User: A binder for this site has to cover a patch of aromatic and aliphatic side chains while satisfying the acidic and basic groups around it. The target is an antibiotic biosynthesis monooxygenase from unclassified Acidobacteriota.

Target sequence: MLILVVRLTIKAGHENEVIESFRKLQEETRREPGCIMYVVQRGIEDPRHYLIYEQYQNQAALDTHRASAHFIEYATNGFYRVVEERQAELFNPL

Starting minibinder, 65 residues: SKALEAYMEAVEEAIGSARRVLKRLGEAEGSEEELREIREFRRSVRRVLEALEDLLRELEEERNR

How do they meet?

Model: Every structure and outcome here is predicted, and none comes from measurement. On the binder's first helix, K2 pairs with target E85, E13 with target R66 and R86, and R20 and R24 with target D63. Binder Y7 and A10 rest against target Y80, while V48 and L52 on the second helix cover target I72. Each variant is compared with the template, the best design so far.

User: Binder K2 forms a salt bridge with target E85, and A14 grazes target R66 and F71. Is K2L/A14Y likely to strengthen binding?

Model: No, it probably weakens it. Y14 lies against target R66, F71 and Y80 and hydrogen-bonds to Y80 and R86, but L2 has no lasting partner. Binder Y7 also loses target R81, and A10 loses target Y80. The missing salt bridge or crowding by the ring could be responsible.

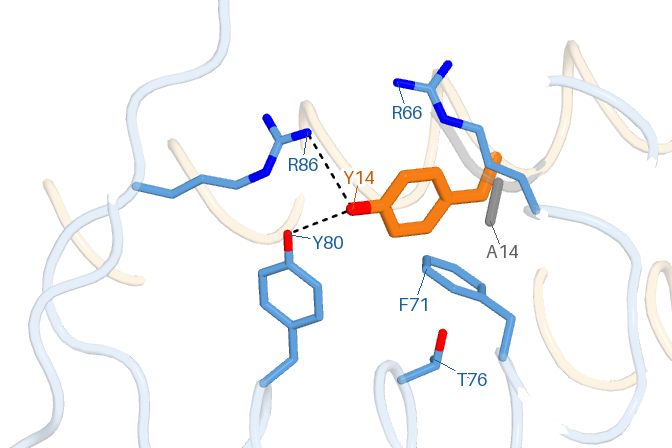
A14Y beside target R66, F71, Y80 and R86, with the old side chain gray, the new one orange and target residues blue. Only one of the repeated predictions is pictured each time, with dashes for its possible hydrogen bonds; the text follows the consensus of the predictions, so the two can differ.

User: Binder E13 pairs with target R66 and R86, and V21 touches target D63. Is binding better after E13D/V21K, or not?

Model: It is predicted to be far worse. D13 still touches R66 but bridges only to R86, and K21 trades D63 for a hydrogen bond to target T64. Lysine may sit poorly beside binder R20 and R24, though this variant cannot separate the mutations.

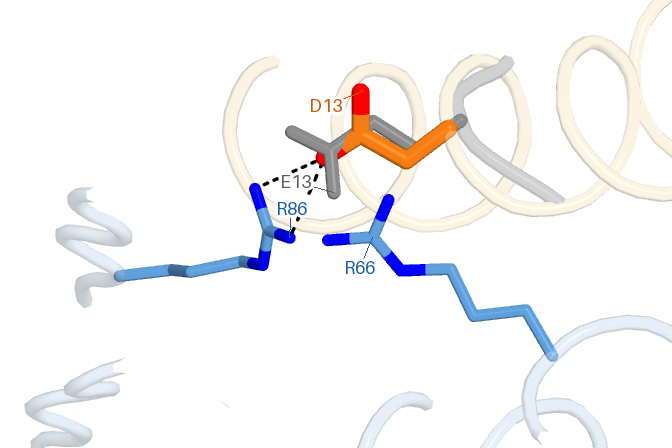
E13D with target R66 and R86.

User: Binder E9 brushes target R86, and R20 pairs with target D63 near the like-charged R66. Can you tell me whether E9Y/R20K improves or worsens binding?

Model: It worsens predicted binding greatly. No reliable bound arrangement emerges, so contacts cannot explain the loss.

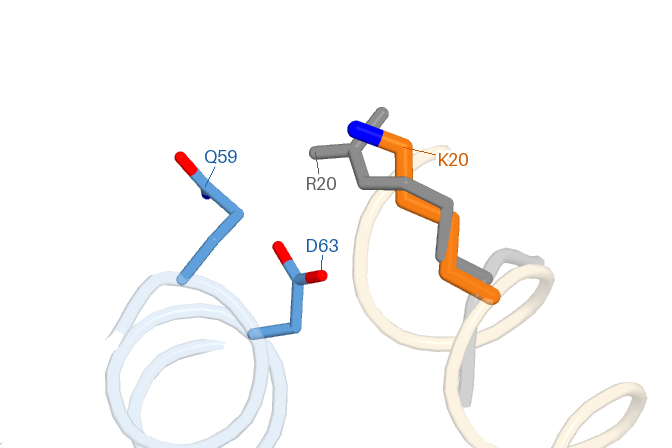
R20K with target Q59 and D63.

User: Binder E13 bridges to target R66 and R86. After E13D alone, does the binder attach better than before?

Model: Yes, it is predicted to attach better, and this becomes the template. D13 keeps the R66 contact and the R86 salt bridge. The shorter acid may fit with less loss of flexibility. This also points to V21K as the likely liability in the earlier pair.

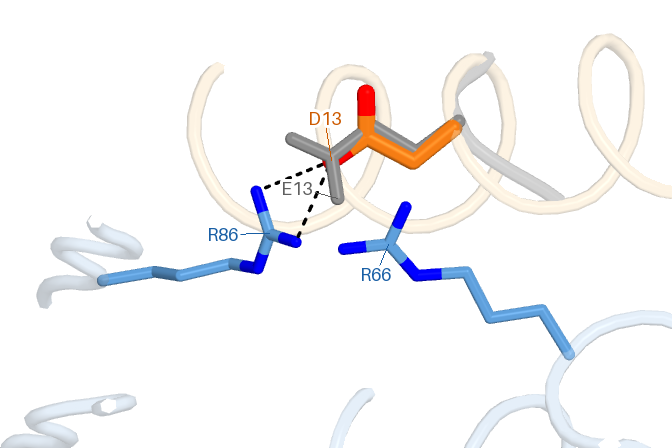
E13D alone, beside target R66 and R86.

User: Binder Y7 hydrogen-bonds to the backbone of target T76 and lies against Y80 and R81, while binder L52 touches target I72. Does Y7F/L52K improve complementarity at the interface?

Model: No, modelled binding worsens sharply, and the binder cannot be placed with confidence. Removing the hydroxyl eliminates a hydrogen bond, and lysine brings charge to a nonpolar contact. Either could do the damage.

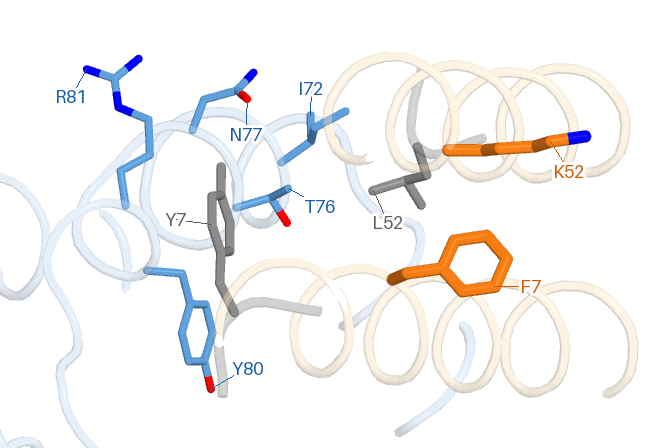
Y7F/L52K laid onto the template's pose, with target I72, T76, Y80 and R81.

User: Binder S17 hydrogen-bonds to target D63, and binder R20 and R24 form salt bridges with it. Is S17A/R20M/R24K likely to strengthen binding?

Model: No, it probably weakens it a great deal. A17 still touches target D63 and R66, M20 hardly reaches D63, and K24 keeps only a contact with target A60. Stripping D63 of its polar partners is the likely cause.

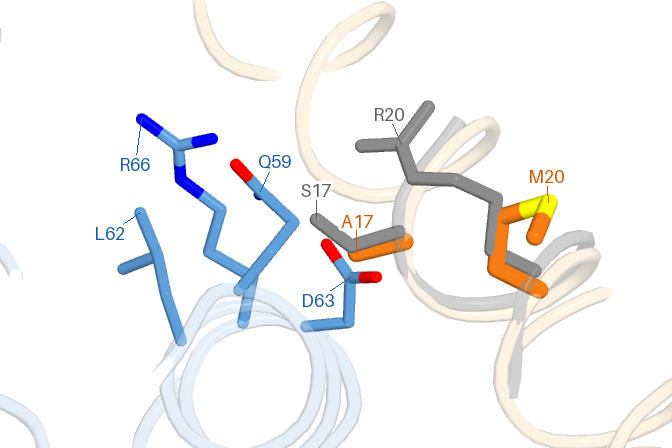
S17A and R20M with target Q59, L62, D63 and R66.

User: Binder A6 touches target E85, and V48 sits against target A67 and I72. Is binding better after A6Y/V48Y, or not?

Model: The prediction is much worse. Y6 contacts target E85 and R86, and Y48 adds a hydrogen bond to the backbone of target R66. However, binder K2 loses E85 and binder L52 loses I72, suggesting that the rings displace useful neighbours.

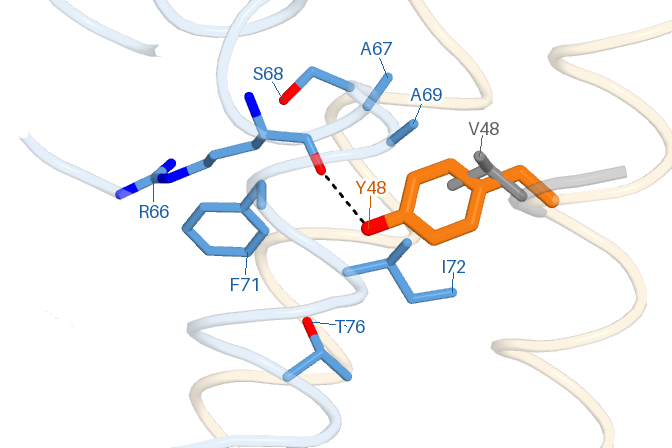
V48Y with target R66, A67 and I72 among the surrounding residues.

User: Binder A10 nestles against target Y80 and R86, and V48 against target A67 and I72. Does A10L/V48L improve or worsen binding?

Model: It is expected to worsen it severely, and no dependable complex emerges. Leucine may be too large for the alanine's space, but V48L could contribute too.

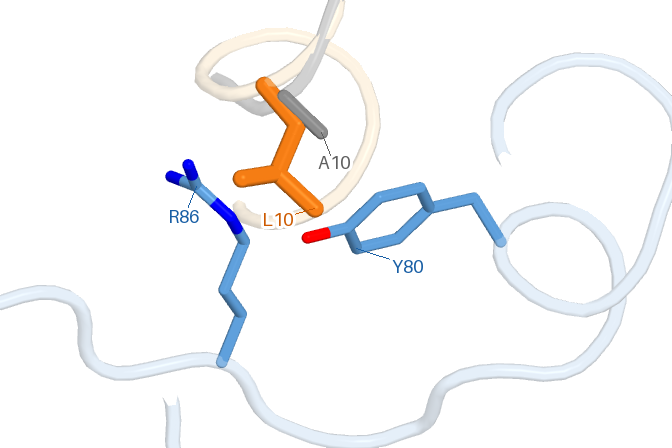
A10L laid onto the template's pose, with target Y80 and R86.

User: Binder Y7 engages target T76, Y80 and R81, A14 skims target R66 and F71, and A18 just reaches target A67. After Y7K/A14L/A18L, does the binder attach better?

Model: No, it is predicted to attach far less well. L14 meets target R66, F71 and T76, and L18 meets A67, but K7 holds nothing steadily. Binder S17 and R20 gain interactions, while D13 loses its packing against target R66 and L52 loses target I72. The gains apparently cannot replace the tyrosine and the disturbed contacts.

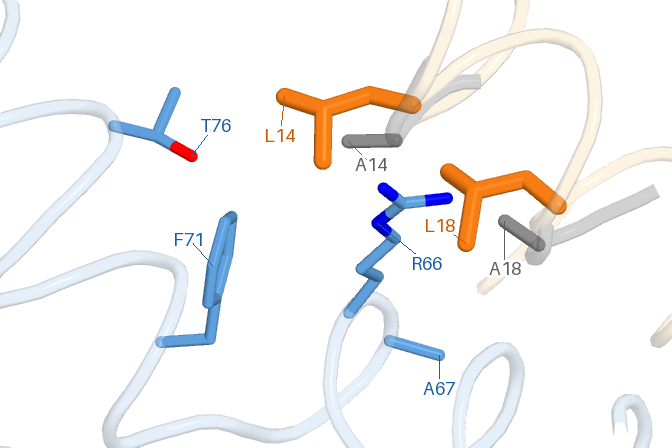
A14L and A18L with target R66, A67, F71 and T76.

User: Binder K2 pairs with target E85, and D13 with target R86. Does K2D/D13L improve complementarity?

Model: No, computed binding is much worse. D2 only grazes target E84, L13 scarcely meets target R66 and R86, and binder A10 loses R86. Both salt bridges disappear, and the target's glutamates probably repel the new aspartate.

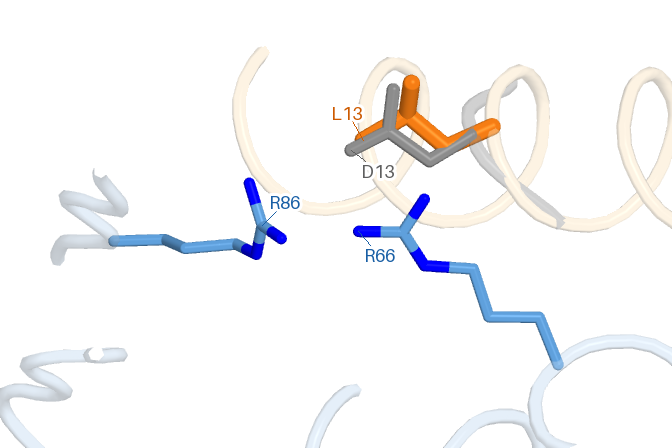
D13L with target R66 and R86.

User: Binder I15 and L35 make no lasting contact with the target. Is I15V/L35Q likely to strengthen binding?

Model: Yes, that is the prediction, and both mutations join E13D in the template. Neither new residue steadily touches the target, so contacts do not explain the gain. An effect on how the binder's helices sit together is possible.

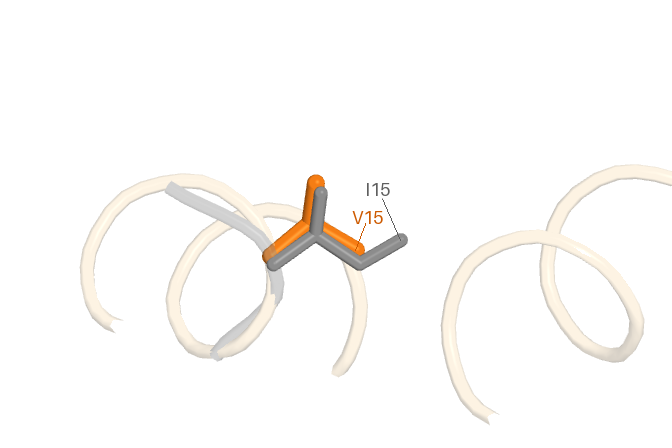
I15V, with no target residue near enough to draw.

User: Binder K2 has its salt bridge to target E85. Is binding better after K2R, or not?

Model: Predicted binding is essentially unchanged, so the template stays. R2 makes the same bridge, suggesting that either positive side chain serves.

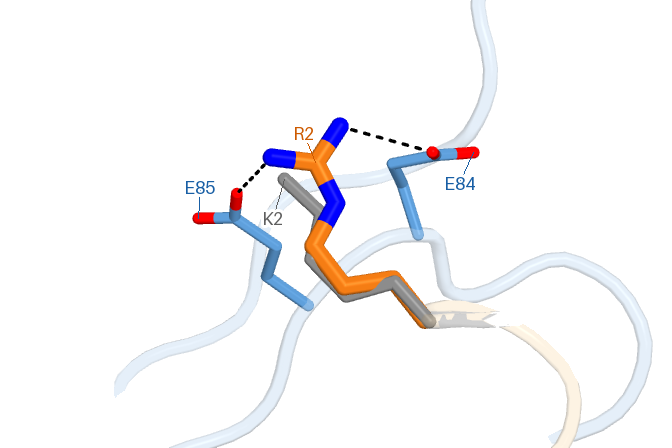
K2R with target E84 and E85.

User: Binder E60 has no steady partner on the target. Can you tell me whether E60K improves or worsens binding?

Model: Neither; it looks neutral in the prediction and is not kept. K60 also lacks a partner, which probably explains why reversing the charge matters little.

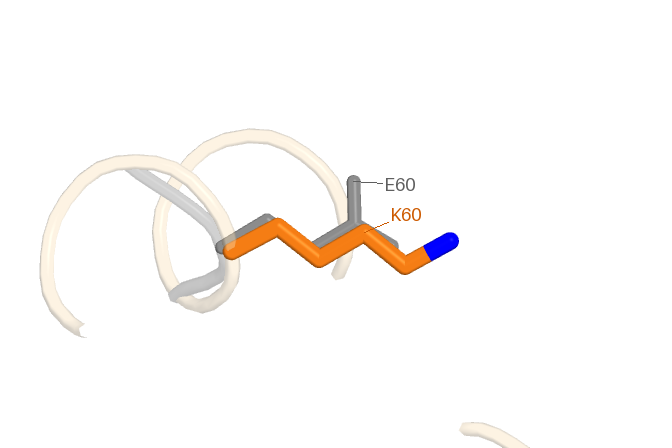
E60K, with no target residue near enough to draw.

User: Binder K2 pairs with target E85, V48 touches target A67 and I72, and D54 has no regular target contact. After K2R/V48R/D54N, does the binder attach better?

Model: Yes, it is predicted to attach better, and all three enter the template. R2 keeps the bridge and N54 remains unengaged. R48 hydrogen-bonds to the backbone of target A67 and lies along S68, A69 and I72. Arginine's long stem and polar tip make V48R a plausible source of the gain, especially as K2R alone looks neutral, but no variant isolates it.

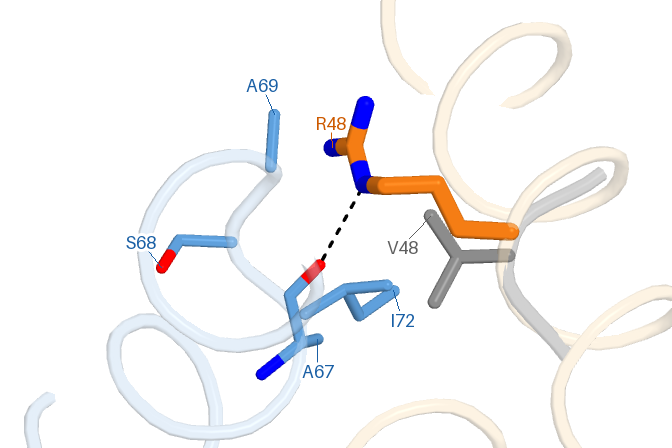
V48R with target A67, S68, A69 and I72.

User: Binder A3 rests against target E84. Does A3S improve complementarity?

Model: No, modelled binding is about the same, and alanine stays. S3 exchanges that contact for a hydrogen bond to the backbone of target V83, apparently an even trade.

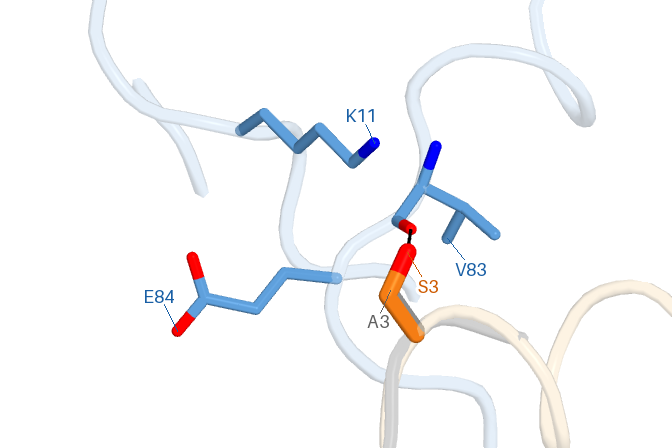
A3S with target K11, V83 and E84.

User: In this template, binder D13 bridges to both target R66 and R86, A18 brushes target A67, and L55 brushes target T76 and N77. Is D13V/A18R/L55H likely to strengthen binding?

Model: No, it is predicted to weaken it greatly, leaving the binder's placement uncertain. Losing the acid is a plausible cause, as in the variant containing D13L, though the other mutations may share the blame.

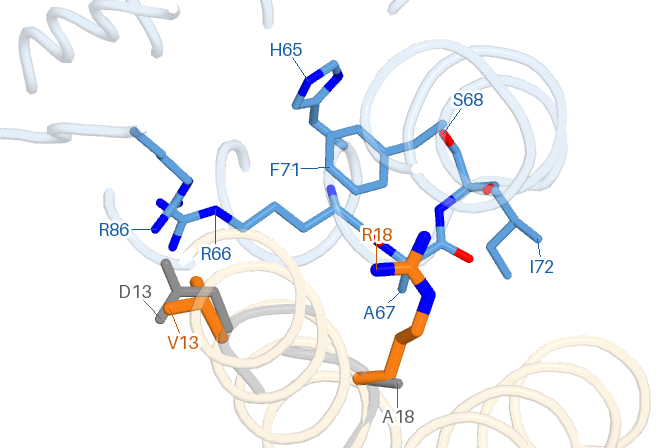
D13V and A18R laid onto the template's pose, near target residues including R66, A67 and R86.

User: Which design comes out best, and what does this target want?

Model: The best carries K2R/E13D/I15V/L35Q/V48R/D54N. Its predicted binding is far better than the starting design's, and its interface is modelled with confidence.

Its sequence: SRALEAYMEAVEDAVGSARRVLKRLGEAEGSEEEQREIREFRRSVRRRLEALENLLRELEEERNR

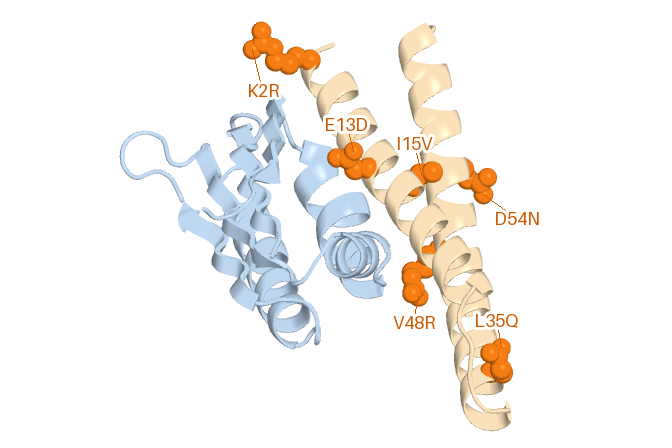
The final complex, with the target pale blue, the binder pale orange and side chains that differ from the start as orange spheres.

The predictions favor matching the target's charges locally. That means lysine or arginine at binder position 2 for target E85, and an acid at 13, preferably aspartate, for target R66 and R86. Binder S17, R20 and R24 supply the polar partners for target D63, with V21 alongside.

For the less polar surface, they favor tyrosine at 7 against target T76, Y80 and R81, small residues at 6, 10, 14 and 18, and leucine at 52 over target I72 and T76. Arginine at 48 appears to suit the stretch from target A67 to I72, and I15V/L35Q helps without direct contact.

They disfavor removing salt bridges, putting lysine at 7, 21 or 52, and adding bulk at those alanines, where new contacts tend to displace existing ones. Most of these preferences come from combined mutations, so they are less certain for any single position.